Binder designs against a bacterial Calx-beta domain-containing protein

Target, Calx-beta domain-containing protein: MYRKYALITGFSVGLGLGGSAVADEVADQVAAIPGAVEDVSIGGSWQEGDTTGAYRVVVTRTGNERVTARLFIQWIAYGSDGSASVRDSIEITELGDLGVDIVNLSTESDDDGLSVFVDTASDTEGAGATFELHVFSPSDYMFGPASN

Starting minibinder: SEEEVEEAIRAFRYLLKVFLRRIEGLSEERIEQYKSHLKEMAGGDEELARALDELVERVRRDRSARDREFAEFMAKFSERARRR

Backbone model:
């Protein structure tokens, strides 16, 4: 093994050349996240049979004079090899259709489901409304004004 | 399938649990929205729908009954769902 000879001619295949030039797939994926995505958080965990996963809560914000937000719920499935994939992704269209901004968000979950509580703001009202979301599956959720 | 039934039971249990915990702060309109969604989850079972209406009124009159009423209803719901 003649690493100390350093192969001055730049013939460095296998000596480290690849290390500094290797693409970092995870870093590239993070850099590619659209700028409109403002918040990404884990809202809880789920289990279906032997598959475990997490609820991922995603907020996007767009606009310049009137900022509006959209809310997405994702089911992240974890593979036995430690991989993570998006099994399902839904938008809570009732919220997006309101054309409001999200100013605060909190989550609760247990073995049976996920709840999300959303504080909103609107240009037409100084204080926004509060909403509650209860999520059961990618095809079944309940959205409405919070009881307060 | 058995998996679909257990998922339906889990979904119903979650929504009913959240509903009963928050019921004192809900408007009548919101109470009806929760009940309507729970009845849809029950698949049009008229006996379960009537039992749900009665459970809601009992809990509204006596909040200390909440946990008992929840457990009893879920046992009934689960049994009927698994027998289908």
């Amino acid at each position: 093994m003649y690493r100390k000879y350093a192969l001055i001619t730049g013939f460095s295949v296998g000596l480290g050349l690849g290390g500094s030039a290797v693409a970092d797939e995870v870093a590239d994926q993070v850099a590619a996240i659209p700028g409109a995505v403002e918040d990404v958080s884990i809202g809880g965990s789920w289990q279906e049979g032997d598959t475990t996963g997490a609820y991922r809560v995603v907020v996007t914000r767009t606009g310049n004079e009137r900022v509006t937000a959209r809310l997405f719920i994702q089911w992240i499935a974890y593979g036995s090899d430690g991989s993570a994939s998006v099994r399902d992704s839904i938008e809570i269209t009732e919220l997006g259709d309101l054309g409001v901004d999200i100013v605060n968000l909190s989550t609760e979950s247990d073995d049976d489901g996920l709840s999300v509580f959303v504080d909103t703001a609107s240009d037409t009202e100084g204080a926004g409304a509060t909403f509650e979301l209860h999520v059961f599956s990618p095809s079944d959720y309940m959205f409405g004004p919070a009881s307060n | 399938s058995e998996e679909e039934v257990e998922e339906a039971i889990r979904a119903f249990r979650y929504l009913l649990k959240v509903f009963l915990r928050r019921i004192e702060g809900l408007s009548e309109e919101r109470i009806e929205q929760y009940k309507s969604h729970l009845k849809e989850m029950a698949g049009g079972d008229e006996e379960l729908a009537r039992a749900l209406d009665e459970l809601v009124e009992r809990v509204r009159r006596d909040r200390s009954a909440r946990d008992r009423e929840f457990a009893e209803f879920m046992a009934k719901f689960s049994e009927r769902a698994r027998r289908r």

All structures and outcomes here came from computed predictions, not from measurements.

The first design changed the binder's Y to G at position 14 and Y to E at position 34. It was dropped, with far worse predicted binding than the start. Y14, on helix 1, had rested against target D110, D112, G113, L114 and F136 and hydrogen-bonded to S115. Y34, on helix 2, had hydrogen-bonded to target E132 and H134 and touched M142. The variant could not be placed reliably, plausibly because both helices had lost a ring that combined packing with hydrogen bonding.

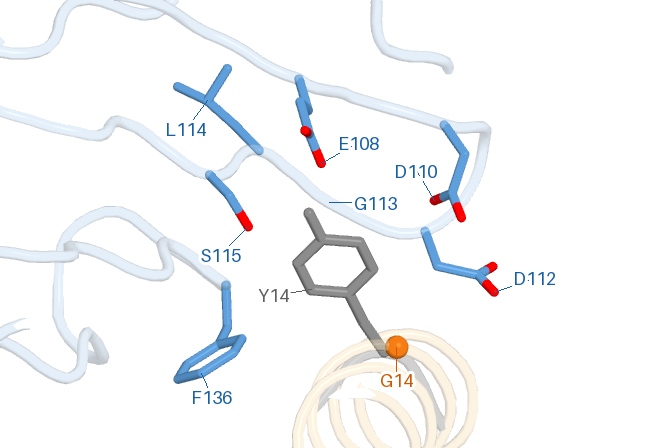
Y (gray) to G (orange) at position 14, overlaid on the earlier pose, with target residues including D110, S115 and F136 in blue. Only one of the repeated predictions is pictured each time, with dashes for its possible hydrogen bonds; the text counts only contacts that most of the models share.

The next design changed Y to F at position 14 and G to V at position 25. This did essentially nothing to predicted binding, so the start remained the working design. F14 kept the ring's packing but, lacking the hydroxyl, lost the hydrogen bonds to target S115. The backbone of V25 hydrogen-bonded to target S147, which glycine had only grazed. The ring seemed to matter more than its hydroxyl, although the new bond may have offset a loss.

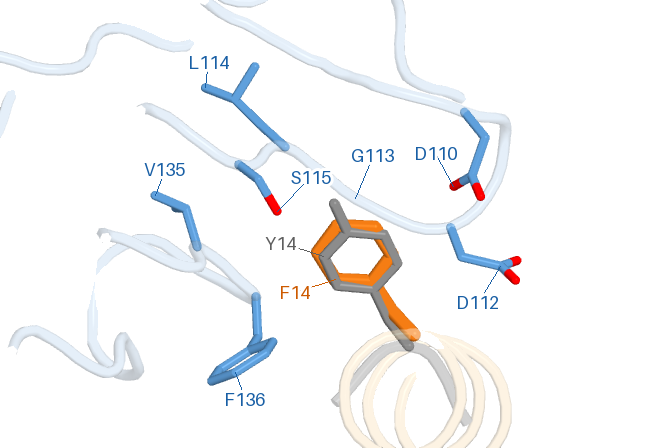
Y to F at position 14, with target D110, D112, S115 and F136.

With R to Q at position 30 and Q to M at position 33, the binder bound more favorably in the model, and this became the working design. Position 30 gave up a salt bridge to target E132, kept its hydrogen bond to the P145 backbone and met S147. M33 settled against target M142 and G144, where glutamine had only brushed M142. The added nonpolar contact may have outweighed the lost charge pair, but neither change was tested alone.

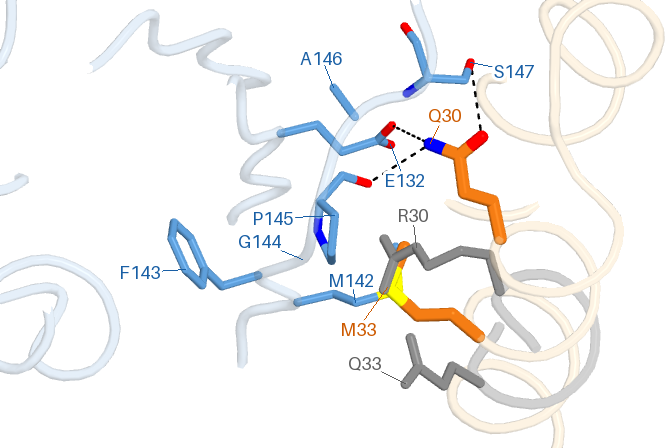
R to Q at position 30 and Q to M at position 33, with target E132, M142, P145 and S147.

A design with R to Y at position 10 and Y to M at position 14 was predicted to bind far worse and was set aside. R10 had leaned on target D112, which the Y14 ring also touched. No dependable complex emerged. Methionine is hydrophobic but flexible, and probably could not reproduce the flat face that tyrosine laid over target G113 and its neighbors.

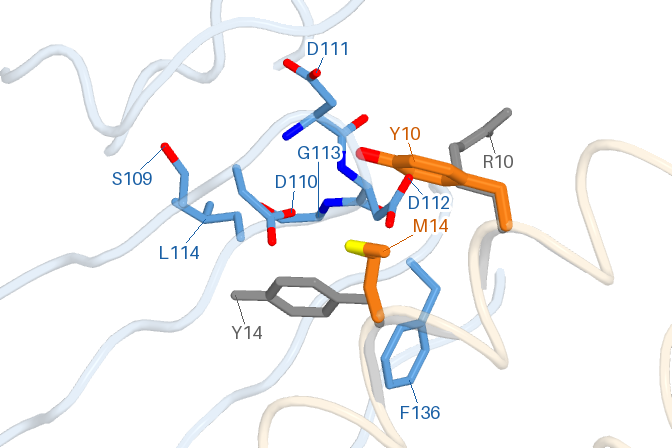
Y to M at position 14 and R to Y at position 10, overlaid on the earlier pose beside target D110, D112 and F136.

Changing Y to I at position 14 and K to R at position 17 greatly reduced predicted binding. K17 had formed salt bridges with target D110 and D112, and the variant's contacts were too uncertain to read. Since arginine preserves the positive charge, the short, branched isoleucine in place of a ring was the likelier cause.

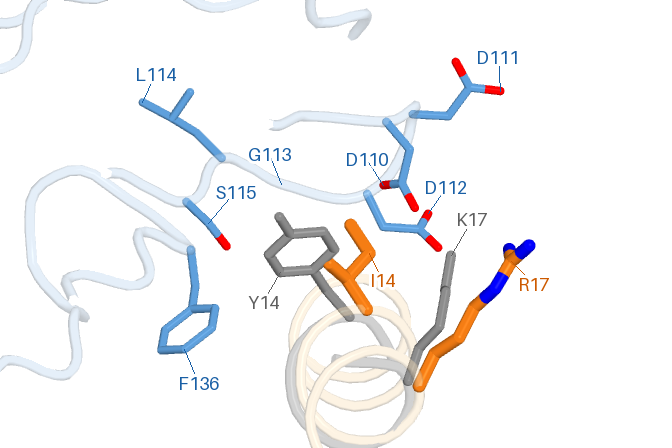
Y to I at position 14 and K to R at position 17, overlaid on the earlier pose beside target D110, D112 and F136.

With L to K at position 15 and V to L at position 18, modelled binding was far less favorable than for the working design. L15 had nestled against target H134, F136 and M142, while V18 lightly touched S115 and H134. The model found no convincing placement. Burying a lysine charge on that largely nonpolar patch would be costly, though the larger L18 may also have crowded the interface.

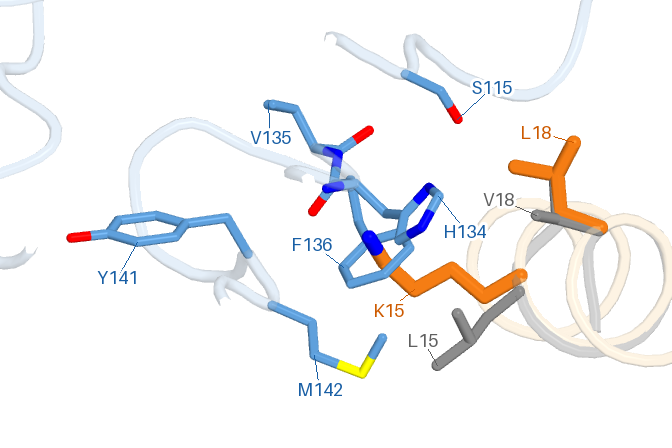
L to K at position 15 and V to L at position 18, overlaid on the earlier pose beside target H134, F136 and M142.

The design with F to V at position 12 and R to L at position 63 was predicted to bind better and became the working design. Neither position 12, on helix 1, nor position 63, on helix 4, touched the target consistently before or after. The contacts did not explain the gain.

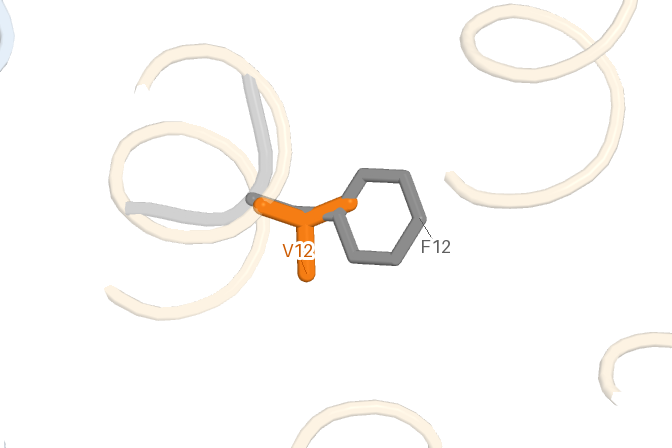
F to V at position 12, with no target residue near enough to be drawn.

Changing Y to F at position 14 and H to M at position 37 sharply reduced predicted binding. F14 again kept its packing and lost the hydrogen bonds to target S115. On helix 2, H37 had touched target F136 and M142 and hydrogen-bonded to D140, whereas M37 reached only M142. Binder L15 and M33 also lost target M142, and binder Q30 lost its bond to the P145 backbone, although R10 gained bonds to target D111 and D112. Because F14 had been tolerated earlier, losing the histidine was the more probable cause.

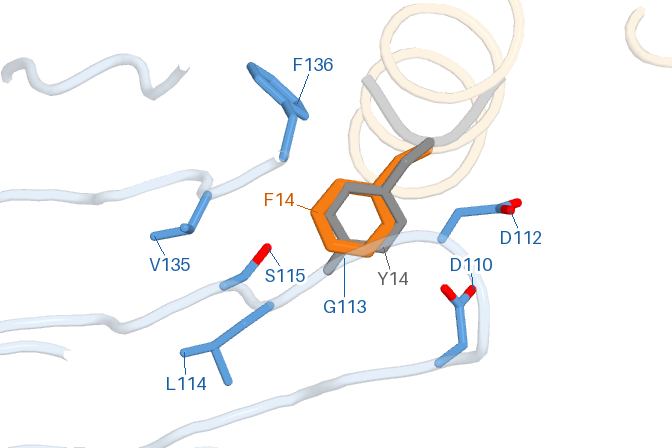
Y to F at position 14, with target G113, L114, S115 and F136.

A design carrying R to L at position 21 and Y to F at position 34 bound far less favorably in the prediction. R21 had paired with target E108, and Y34 had hydrogen-bonded to target E132 and H134. No trustworthy arrangement was found. Neither new side chain could make those bonds, which suggested that this part of the target's strands needed polar partners.

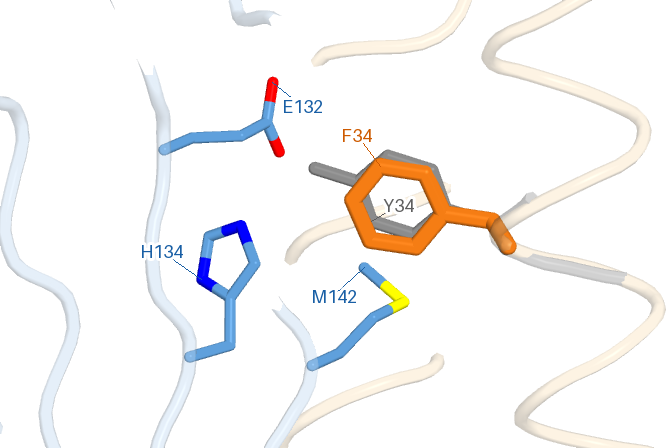
Y to F at position 34, overlaid on the earlier pose beside target E132, H134 and M142.

The design with R to L at position 22 and H to I at position 37 was dropped for far worse predicted binding. R22 had lain against target F117 while forming a salt bridge with E132, and H37 had supplied the hydrogen bond to target D140. The variant's position on the target was unresolved. Here too, purely nonpolar side chains replaced ones that both packed and bonded, which may explain the loss.

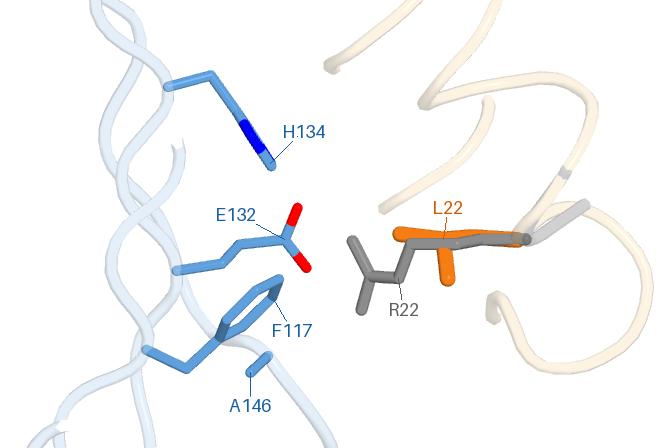
R to L at position 22, overlaid on the earlier pose beside target F117, E132 and H134.

Changing E to T at position 7 and A to G at position 11, both on helix 1, improved predicted binding, and both changes joined the working design. E7 had no consistent contact by this stage, and T7 just grazed target S137. G11 touched target F136 more lightly than alanine had, while binder R13 gained packing against target D112. Removing an acid facing an acidic target may have helped, as may a closer approach of the helix, but these small contact differences did not settle the cause.

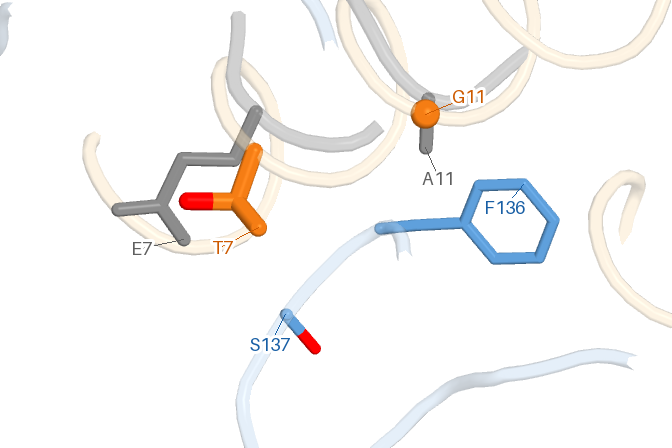
A to G at position 11 and E to T at position 7, with target F136 and S137.

With R to Y at position 10 and Y to L at position 14, computed binding was far less favorable. R10 had touched target D112, and Y14 had spanned target D110 and F136, but the variant gave no reliable structure to compare. Leucine, like methionine and isoleucine, appeared a poor substitute for a ring, although Y10 could have shared the blame.

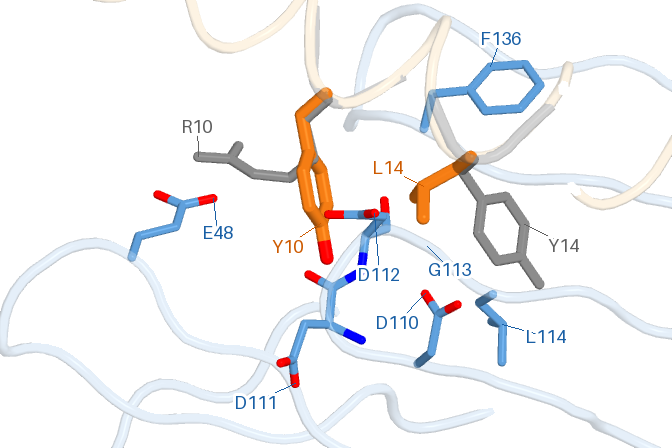
Y to L at position 14 and R to Y at position 10, overlaid on the earlier pose beside target D110, D112 and F136.

A design with Y to E at position 14 and Q to M at position 30 was predicted to bind far worse and was discarded. Its placement was uncertain, but in the earlier arrangement E14 would have faced the like charges of target D110 and D112. Methionine also could not replace the hydrogen bonds that Q30 by then made to target E132, S147 and the P145 backbone.

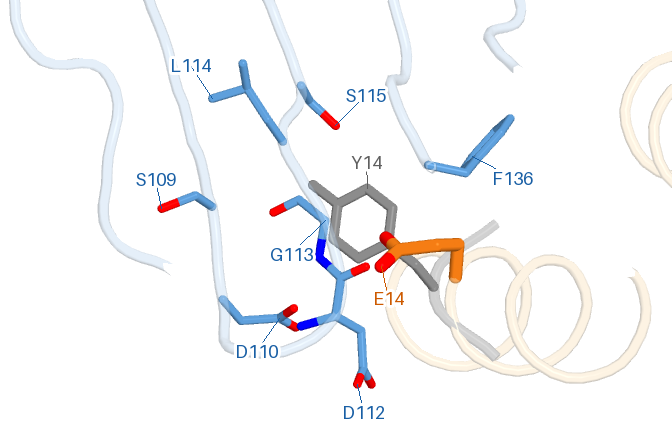
Y to E at position 14, overlaid on the earlier pose beside target D110, D112 and S115.

Changing Y to R at position 14 and Q to E at position 30 cut predicted binding heavily. R14 formed salt bridges with target E108 and D110 and kept a hydrogen bond to S115, but lost tyrosine's contacts with L114 and the S115 backbone. E30 bonded to the backbone of target S147 but put a negative charge near E132, formerly a hydrogen-bond partner. Binder H37 also lost target F136. The new salt bridges apparently could not make up for the repulsion, the missing ring, or both.

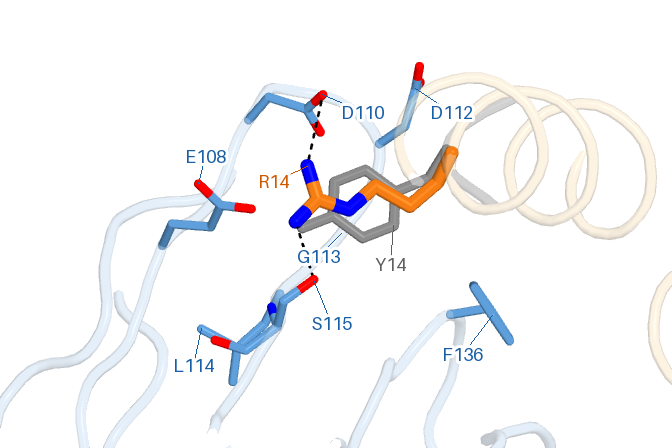
Y to R at position 14, with target E108, D110, S115 and F136.

With R to M at position 22 and M to L at position 33, the design bound far less favorably in the model. R22 had engaged target F117 and E132, and M33 had rested on target M142. The new contacts could not be assigned with confidence. Both designs that removed the charge at position 22 fared badly, pointing to its salt bridge, though each carried a second change.

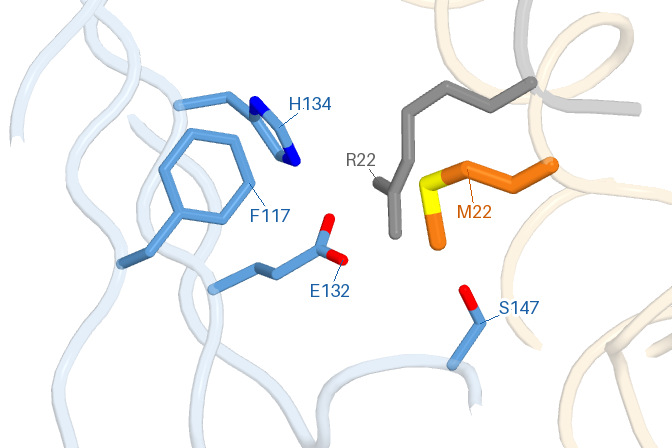
R to M at position 22, with target F117, E132 and H134.

The design with L to F at position 15 and Y to R at position 34 was dropped, its predicted binding being far worse. F15 kept leucine's contacts and added target D140 and Y141. R34 formed a salt bridge with target E132 and still touched M142, but lost H134. Binder T7 and R10 gained target F136 and Y14 gained a bond to the L114 backbone, while R10 and R13 lost packing against target D112, and Y14 against D110. The bulkier F15 may have shifted helix 1, or the Y34 ring may have been missed.

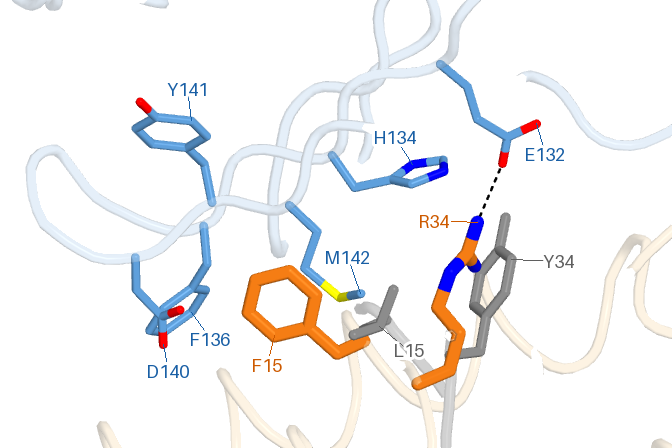
L to F at position 15 and Y to R at position 34, with target E132, H134, F136 and M142.

The best design overall carried T7, G11, V12, Q30, M33 and L63. It was predicted to bind far better than the start, and its interface was modelled with confidence.

Best design: SEEEVETAIRGVRYLLKVFLRRIEGLSEEQIEMYKSHLKEMAGGDEELARALDELVERVRRDLSARDREFAEFMAKFSERARRR

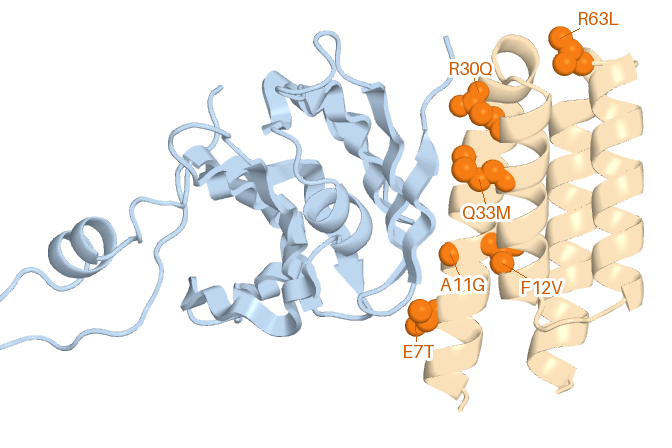
The whole final complex, with the target in pale blue, the binder in pale orange and side chains that differ from the start as orange spheres.

The predictions favored a binder that covered target H134, F136 and M142 and met the surrounding acids with positive or hydrogen-bonding groups. On helix 1, that meant an aromatic ring at position 14, with tyrosine also bonding to target S115, and leucine at position 15. Binder R13, K17, R21 and R22 supplied positive charge to the acids at target positions 108, 110, 112 and 132. On helix 2, the favored set was neutral, polar Q30, methionines at positions 33 and 41 against target M142 and F136, and Y34 and H37, whose rings both packed and hydrogen-bonded. Small, uncharged residues at positions 7 and 11 were favored as a pair.

The predictions disfavored designs with a nonaromatic residue at position 14, an acid at 14, 30 or 34, charge or extra bulk at 15, or a nonpolar replacement at 21, 22, 30, 34 or 37. Since changes always came in pairs, each single-position preference was an inference, best supported for the ring at position 14.